Substitutions in a minibinder against toxin RelE

The target is RelE from Pseudomonadota, the toxin of a bacterial toxin–antitoxin system. The site is a patch of β-strands and adjoining loops, where hydrophobic side chains lie among positively charged ones.

Target sequence: MRIIAIKNLRDFWAQHPDAKVPLEAWIDEVKHADWKDAHDIKAKYRSASPVGNKRVVFNIKGNDYRLIVAVAYRFGAVYIKFIGTHAHYDKVDAETIEME

Starting binder, 91 residues: GKKFSLRRALDEVREFVEGGVKLDLEVEIKMLLEDVKAILEEAERSGDREEAARKLRKLAKKYAKLFKDFIKDKEREMKRLIRRLERRLRQ

The two are predicted to dock like this:
């Protein structure tokens, strides 16, 4: 999969250094993945939560961090929509949150 | 028959717009911009402007086809959604 707005992950781990290794592992997995639907994602990430608007929520470093992406299956692309602490995630709407 | 639900109908339309049309278009635009940027940056490093021009022409053909196919597919999906909603309104 191709990752759109990947800079947001780098910016996040600059402020949360313990997220770097888990996010880099996620990036590497996604870059080598060919996801056709949410079933393919859940086969690799059993705790991933599909939500509306083609979005999926991932747990990063256990329950410490939440990553929200929108998956454009048509183009084989994953668009980073949110990365944050669990507490920050509880305050956003996963289906509509936007990032630069 | 099944009872018409305004909420369910609006959710289906929102998913088509946000999760179908808007998302795919945003991704395609960003992919195009990234691909053009990469070609131009490579040309600046290498100085090979003829190779960059050739790559840009190939890129234009690729994205012209992607946009054409995208519009056609979304037109079919929209027509299918509208027919489904129409049937529910009439039962």
């Amino acid at each position: 999969m191709r990752i759109i707005a990947i800079k947001n992950l780098r910016d996040f781990w600059a402020q949360h250094p313990d997220a770097k290794v888990p996010l880099e592992a996620w990036i590497d997995e996604v870059k080598h993945a060919d996801w056709k639907d949410a079933h393919d994602i859940k086969a690799k990430y059993r705790s991933a939560s599909p939500v509306g608007n083609k979005r999926v929520v991932f747990n990063i470093k256990g329950n410490d961090y939440r990553l929200i992406v929108a998956v454009a299956y048509r183009f084989g692309a994953v668009y980073i929509k949110f990365i944050g602490t669990h507490a920050h995630y509880d305050k956003v709407d996963a289906e509509t949150i936007e990032m630069e | 028959g099944k009872k018409f639900s305004l909420r369910r109908a609006l959710d289906e339309v929102r998913e088509f717009v946000e999760g179908g049309v808007k998302l795919d278009l945003e991704v395609e635009i960003k992919m195009l911009l990234e691909d053009v940027k990469a070609i131009l940056e490579e040309a600046e490093r290498s100085g090979d402007r003829e190779e960059a021009a050739r790559k840009l022409r190939k890129l234009a053909k690729k994205y012209a086809k992607l946009f054409k196919d995208f519009i056609k597919d979304k037109e079919r999906e929209m027509k299918r959604l509208i027919r489904r909603l129409e049937r529910r309104l009439r039962q």

RelE presents Arg2, Ile4, Ala70, Ala72, Tyr79 and Lys81 on strands, and Asn53, Lys54, Arg74 and Phe75 on loops. The binder's first helix covers most of this surface, while its second reaches RelE's Arg74. All structures and outcomes here come from computation, with no affinity measured. Each mutant is compared with the template, the best binder so far, and substitutions lie in the binder's first helix unless noted.

1. Aspartate 24 to serine is paired with glutamate 34 to glutamine. Asp24 rests against RelE's Arg74 and Phe75, and Glu34 forms a salt bridge with its Arg2. The predicted effect is strongly negative, and the binder cannot be placed reliably. Removing two acids that face arginines may cost too much attraction.

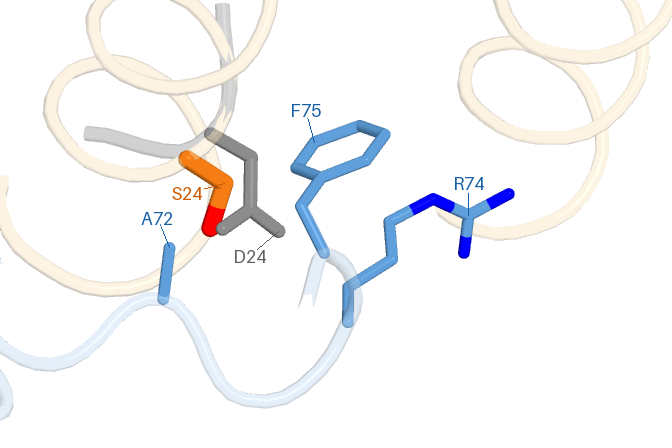
Aspartate 24 to serine, overlaid on the template's pose, with the old side chain gray, the new one orange, and RelE's Ala72, Arg74 and Phe75 blue. Here and below, any dashes link polar atoms that lie close in one sampled model; the discussion ignores those that don't recur across predictions.

2. Glutamate 34 to tryptophan, alone, replaces a charged partner of RelE's Arg2. This mutant comes out far behind in the prediction, with no dependable binding arrangement. In this starting template, a bulky ring apparently cannot stand in for the salt bridge.

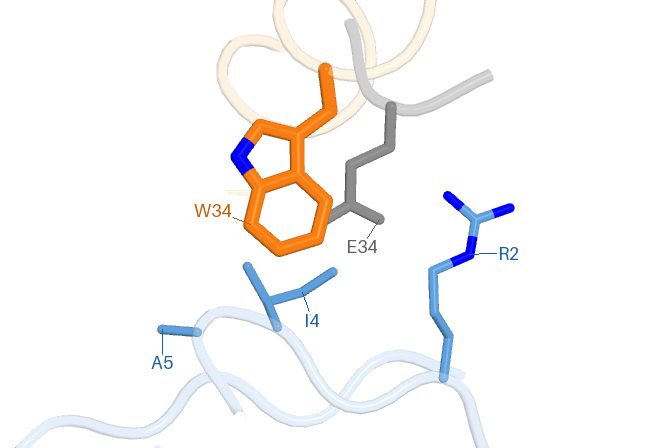
Glutamate 34 to tryptophan, beside RelE's Arg2, Ile4 and Ala5.

3. Lysine 22 to glutamate accompanies aspartate 69 to glutamate in the second helix. Lys22 has no lasting target contact, while Asp69 makes a backbone hydrogen bond with RelE's Arg74. The pair underperforms badly in silico, leaving the binder's position uncertain. The contacts do not explain why.

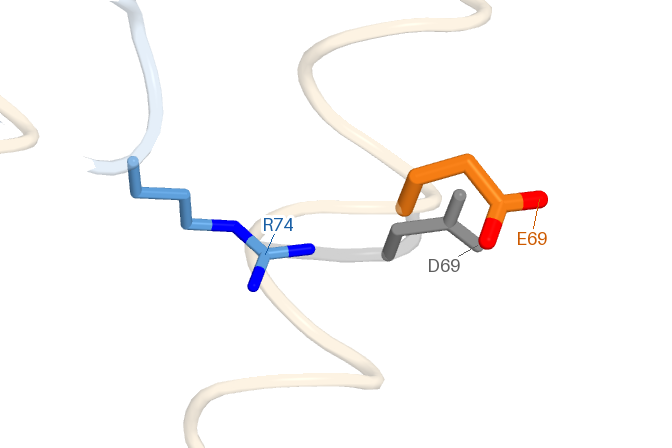
Aspartate 69 to glutamate, near RelE's Arg74.

4. Glycine 19 to tryptophan joins methionine 31 to tryptophan. Gly19 grazes RelE's Asn53 and Lys54; Met31 lies against its Arg2 and Phe75, with a backbone hydrogen bond to Arg2. The change is predicted to weaken binding greatly. No convincing complex emerges, perhaps because one or both rings crowd the interface.

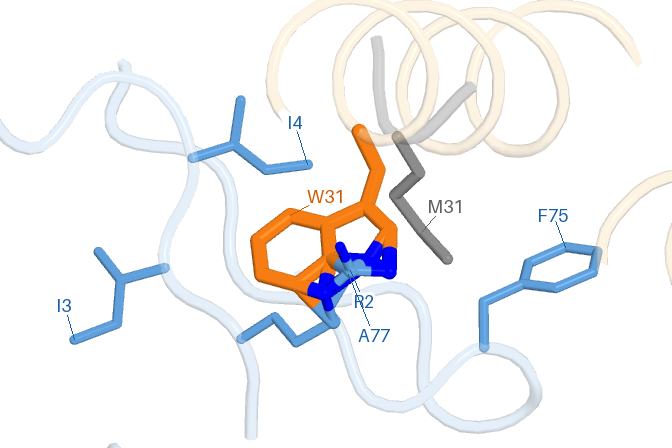
Methionine 31 to tryptophan, with RelE's Arg2, Ile4 and Phe75.

5. Glutamate 28 to leucine alters a residue resting on RelE's Phe75. The mutant outperforms the template in silico and replaces it. Leu28 keeps that contact, although the binder's Phe70 leaves RelE's Arg74. A hydrocarbon side chain probably suits the aromatic ring better than a carboxylate, which is costly to shield from water.

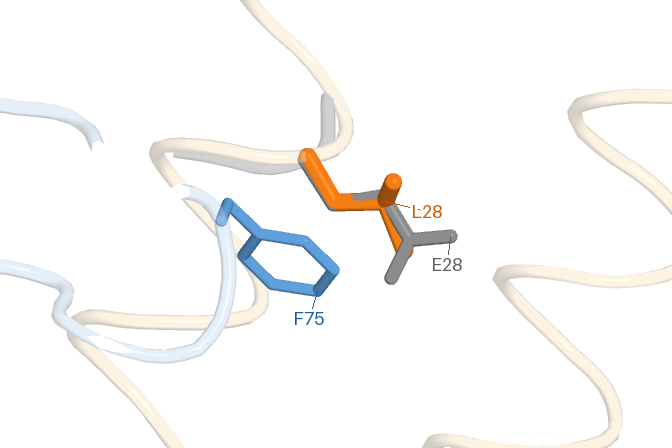
Glutamate 28 to leucine, beside RelE's Phe75.

6. Glutamate 18 to leucine comes with glutamate 34 to leucine. Glu18 brushes RelE's Asn53, and Glu34 pairs with its Arg2. The prediction is essentially unchanged, so the template stays. The leucines lie against those same partners, and nonpolar contact may offset the lost salt bridge.

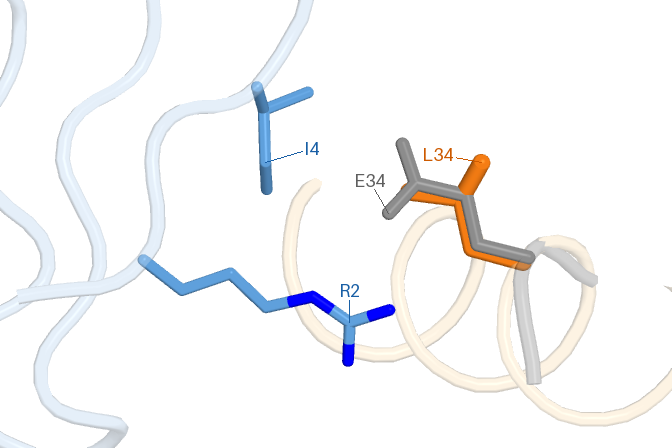
Glutamate 34 to leucine, with RelE's Arg2 and Ile4.

7. Aspartate 24 to glutamate is combined with methionine 31 to leucine. In this template, Asp24 touches RelE's Phe75 and forms a salt bridge with its Arg74; Met31 meets its Arg2 and Phe75. The predicted effect is positive, and both substitutions are carried forward. Glu24 retains the old contacts, while Leu31 stays on RelE's Arg2 and trades Phe75 and the backbone hydrogen bond for Ile4. The binder's Glu15 gains a salt bridge to RelE's Lys54. A longer acid, a closer fit against the strand, or both may help.

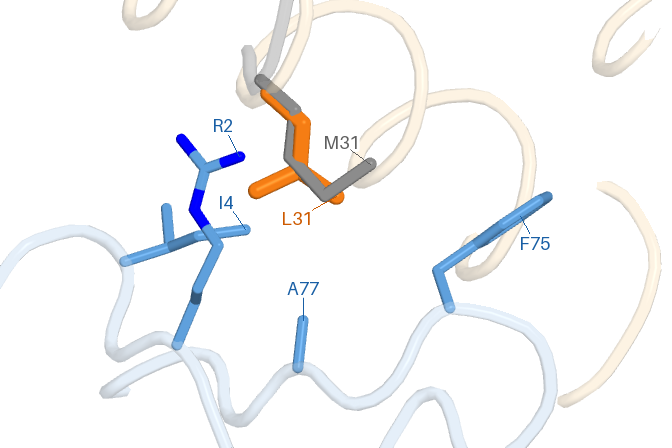
Methionine 31 to leucine, among RelE's Arg2, Ile4, Phe75 and Ala77.

8. Valine 27 to tyrosine accompanies leucine 31 to methionine. Val27 nestles among RelE's Ile4, Ala72, Phe75 and Tyr79, and Leu31 touches its Arg2 and Ile4. The mutant falls far behind in the prediction and finds no reliable placement. Since earlier templates accommodate Met31, an oversized Tyr27 is the likelier cause.

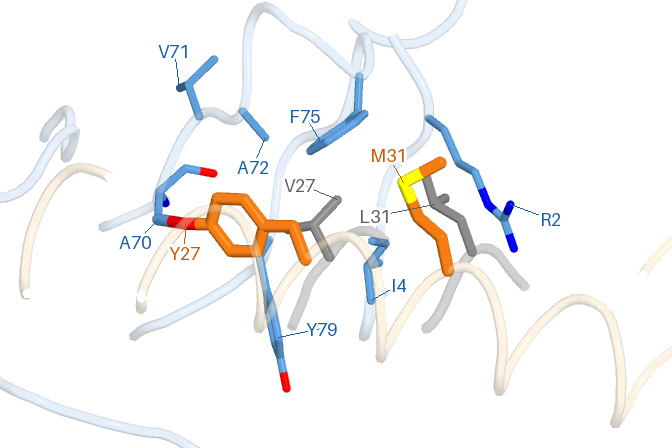
Valine 27 to tyrosine and leucine 31 to methionine, with RelE's Arg2, Ile4, Ala72, Phe75 and Tyr79.

9. Leucine 28 to phenylalanine and glutamate 34 to aspartate change partners of RelE's Phe75 and Arg2, respectively. The predicted effect is neutral, and neither is kept. Phe28 maintains the ring contact, while the shorter Asp34 scarcely reaches the arginine, suggesting that this template can spare that salt bridge.

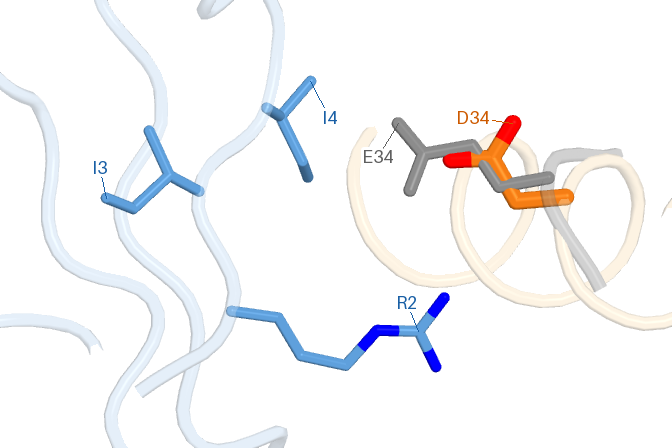
Glutamate 34 to aspartate, near RelE's Arg2, Ile3 and Ile4.

10. Leucine 31 to tyrosine joins glutamate 34 to phenylalanine. Both old residues contact RelE's Arg2, and Leu31 also meets its Ile4. The mutant underperforms in silico. Both rings lie against Arg2, and Tyr31 hydrogen-bonds to the backbone of RelE's Phe75. However, Arg2 loses its salt bridges to binder positions 34 and 35, which may outweigh these gains.

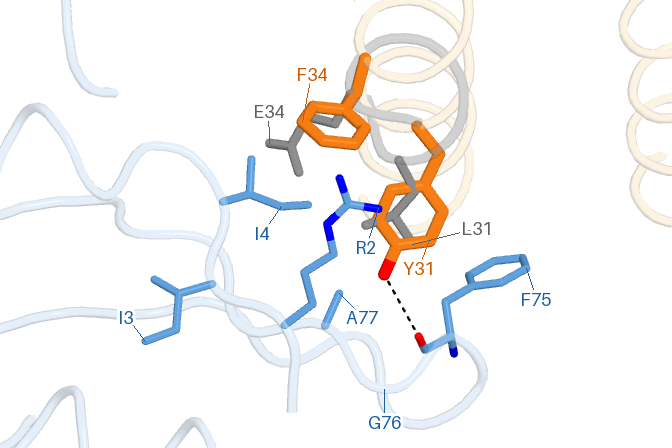
Leucine 31 to tyrosine and glutamate 34 to phenylalanine, with RelE's Arg2, Ile4 and Phe75.

11. Leucine 23 to alanine shortens a side chain lying on RelE's Lys54 and Ala70. This is predicted to weaken binding. Ala23 only skims RelE's Asn53, and the binder also loses Glu15's salt bridge and Glu24's packing. Leucine's bulk probably helps seat this stretch of helix.

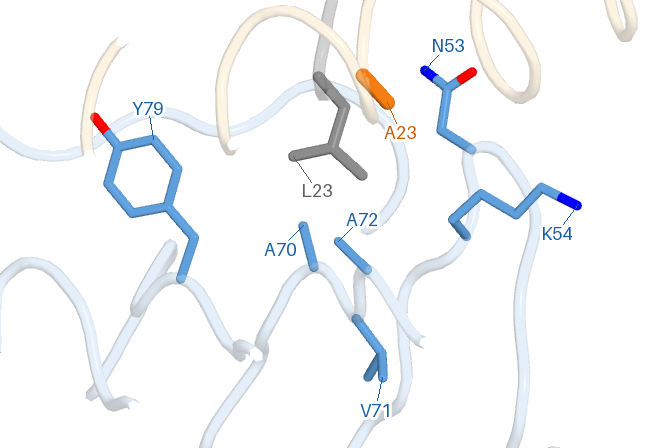
Leucine 23 to alanine, near RelE's Asn53, Lys54 and Ala70.

12. Lysine 30 to tryptophan is paired with lysine 74 to glutamine in the second helix. Lys30 lies across RelE's Ile4 and Tyr79, while the binder's Lys74 sits near RelE's like-charged Arg74. The predicted effect is negative. Trp30 retains only the Ile4 contact, and Gln74 grazes the arginine. The binder's Leu31 leaves Ile4 and Glu34 loses its salt bridge, so the ring may displace its neighbours.

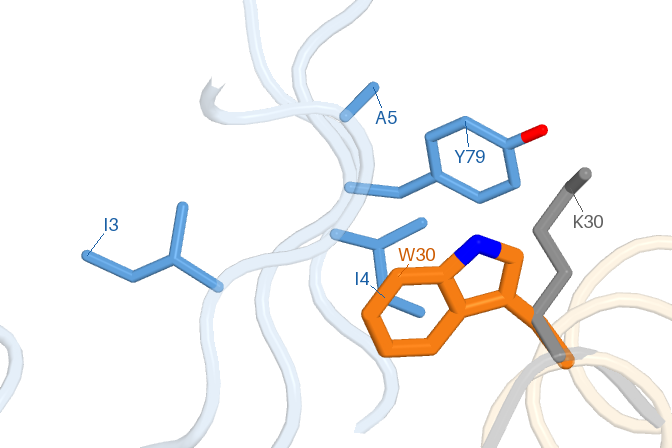
Lysine 30 to tryptophan, beside RelE's Ile4 and Tyr79.

13. Leucine 31 to arginine changes a residue touching RelE's Arg2 and Ile4. The mutant underperforms severely in silico, with no trustworthy docked arrangement. A positive charge is probably unwelcome between an arginine and a hydrophobic side chain.

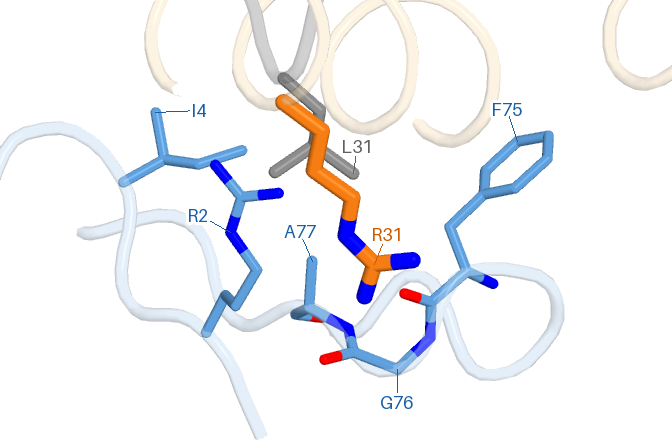
Leucine 31 to arginine, overlaid on the template's pose, with RelE's Arg2, Ile4 and Phe75.

14. Leucine 28 to isoleucine comes with leucine 31 to isoleucine. Leu28 contacts RelE's Phe75, and Leu31 its Arg2 and Ile4. Together they are predicted to weaken binding sharply. Ile28 keeps its partner, but Ile31 misses Ile4, and the binder's Phe70 leaves Phe75. Branching next to the backbone may suit both the helix and the surface less well.

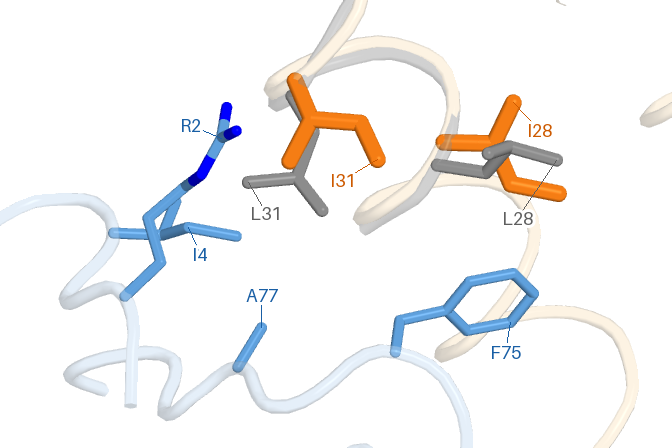
Leucines 28 and 31 to isoleucine, with RelE's Arg2, Ile4 and Phe75.

15. Arginine 14 to tyrosine accompanies glutamate 34 to leucine. Arg14 skims RelE's Asn53, and Glu34 pairs with its Arg2. The mutant comes out about level in the prediction and is not adopted. Each new residue only brushes the same partner, again suggesting that this salt bridge is dispensable here.

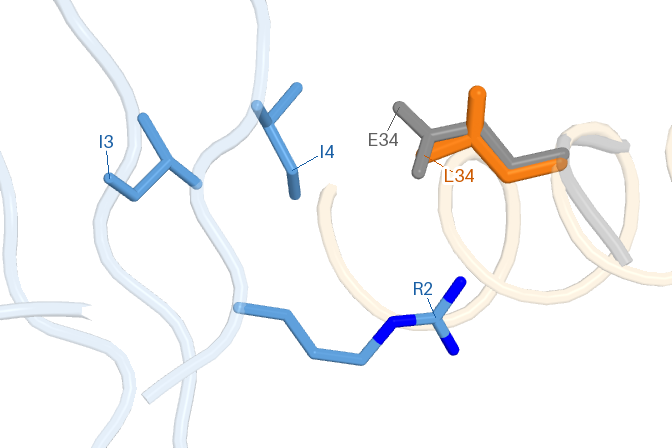
Glutamate 34 to leucine, near RelE's Arg2, Ile3 and Ile4.

16. Glycine 19 to glutamate joins glutamate 24 to alanine. Gly19 lightly touches RelE's Asn53 and Lys54; Glu24 rests on its Phe75 and pairs with its Arg74. The predicted effect is strongly negative. Glu19 presses against both loop residues and hydrogen-bonds to the Asn53 backbone, but the binder's Glu15 loses its bonds there. Ala24 merely grazes Phe75. Either displacing Glu15 or removing the acid at 24 could be responsible.

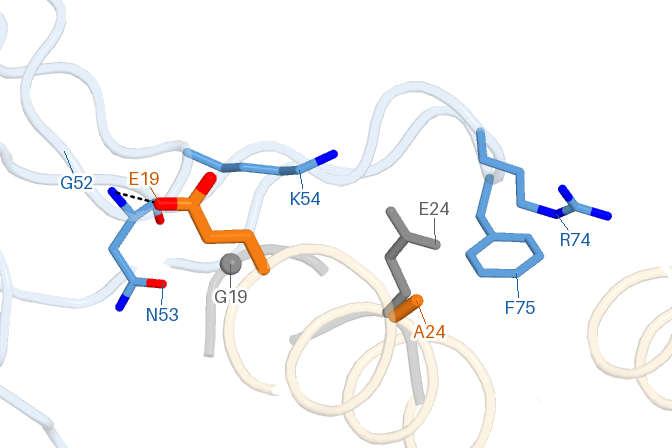
Glycine 19 to glutamate and glutamate 24 to alanine, with RelE's Asn53, Lys54, Arg74 and Phe75.

17. Glycine 19 to arginine, beside RelE's Asn53 and Lys54, is combined with lysine 74 to phenylalanine, on the second helix near RelE's Arg74. The mutant comes out far behind in the prediction. Arg19 meets Asn53 and forms a salt bridge with RelE's Glu95, while Phe74 finds no steady partner. The binder's Glu15 again loses its bonds, and its Glu26 loses a salt bridge to RelE's Lys81. A large residue at 19 may disrupt more than it adds.

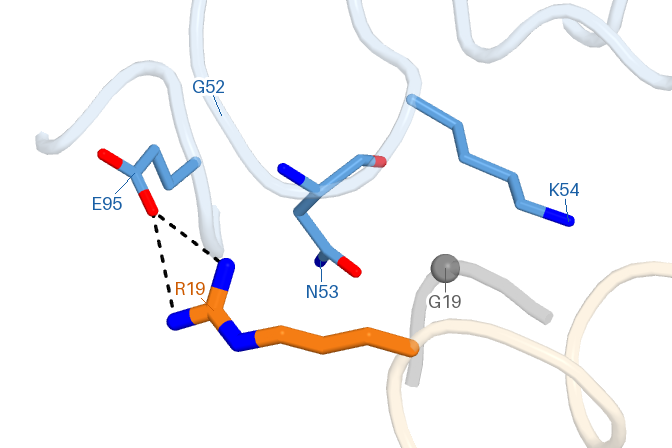
Glycine 19 to arginine, with RelE's Asn53, Lys54 and Glu95.

18. Valine 27 to leucine accompanies leucine 28 to phenylalanine. Both old residues touch RelE's Phe75, and Val27 also meets its Ile4, Ala72 and Tyr79. The pair underperforms by a wide margin in silico. Phe28 stays on Phe75, but Leu27 loses it, and the binder's Glu15 loses its salt bridge. Because mutant 9 tolerates Phe28, the extra bulk at 27 is the main suspect.

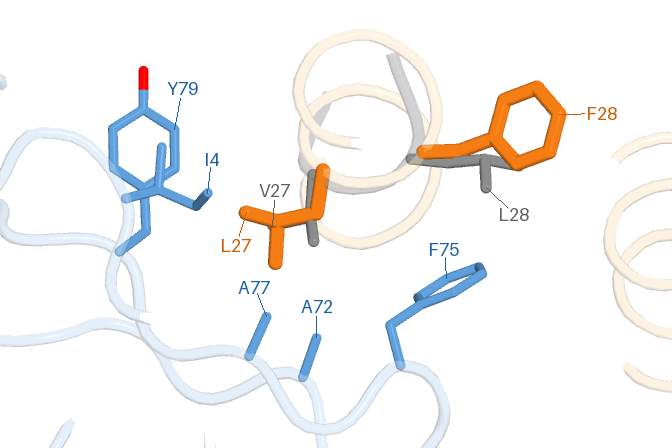
Valine 27 to leucine and leucine 28 to phenylalanine, among RelE's Ile4, Ala72, Phe75 and Tyr79.

19. Glutamate 34 to tryptophan is paired with methionine 78 to lysine in the second helix. Glu34 forms its salt bridge with RelE's Arg2, and Met78 has no persistent target contact. The combination is predicted to strengthen binding and becomes the template. Trp34 lies against RelE's Arg2 and Ile3, while Lys78 gains no steady partner. The broad ring may favor arginine's flat, charged group. Still, the contrast with mutant 2 could reflect Lys78 or the intervening substitutions at 24, 28 and 31.

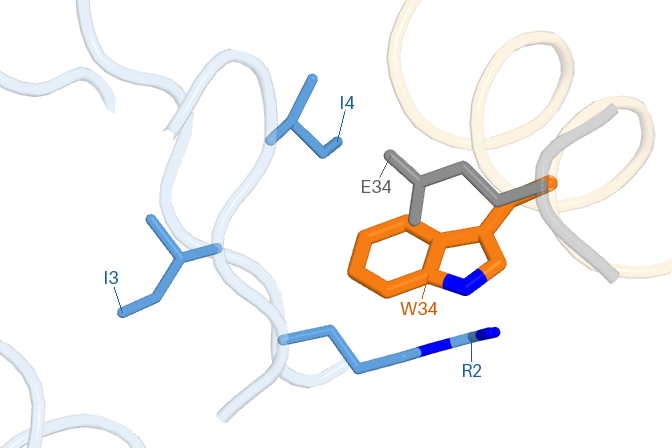
Glutamate 34 to tryptophan, with RelE's Arg2, Ile3 and Ile4.

Mutant 19 is the best design overall, far ahead of the start in the prediction and with a confidently modelled interface. It carries aspartate 24 to glutamate, glutamate 28 to leucine, methionine 31 to leucine, glutamate 34 to tryptophan and methionine 78 to lysine.

Final binder: GKKFSLRRALDEVREFVEGGVKLELEVLIKLLLWDVKAILEEAERSGDREEAARKLRKLAKKYAKLFKDFIKDKEREKKRLIRRLERRLRQ

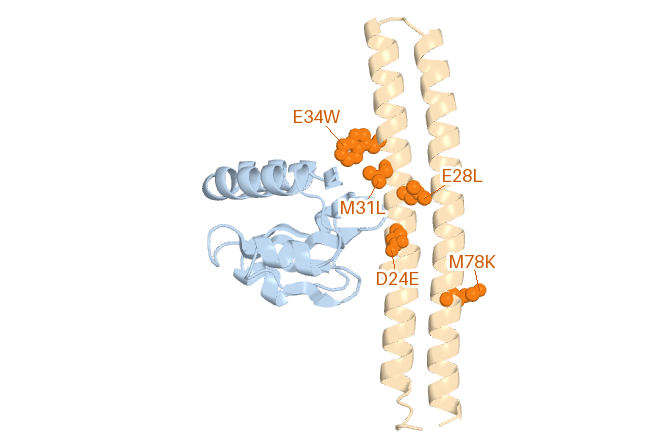
The final complex, with RelE pale blue, the binder pale orange and side chains that differ from the start as orange spheres.

Against RelE, the predictions favor a helix with a closely fitted hydrophobic face. That means leucine at binder position 23 against the target's Lys54 and Ala70, compact valine at 27 among its Ile4, Ala72 and Phe75, a nonpolar residue such as leucine at 28 on its Phe75, and leucine at 31 by its Arg2 and Ile4. The binder's slender Lys30 covers RelE's Ile4 and Tyr79.

Around this face, the favored designs match RelE's positive charges with acids: the binder's Glu15 pairs with the target's Lys54, Asp35 with its Arg2, and Glu24, Asp73 and Glu77 with its Arg74. Binder position 34 depends on context, with tryptophan favored only in the final combination. The predictions argue against shrinking residue 23 or putting arginine at 31. Less directly, through paired substitutions, they discourage enlarging Gly19 or Val27, removing the acid at 24, placing aromatic rings at 30 or 31, and using isoleucine at both 28 and 31.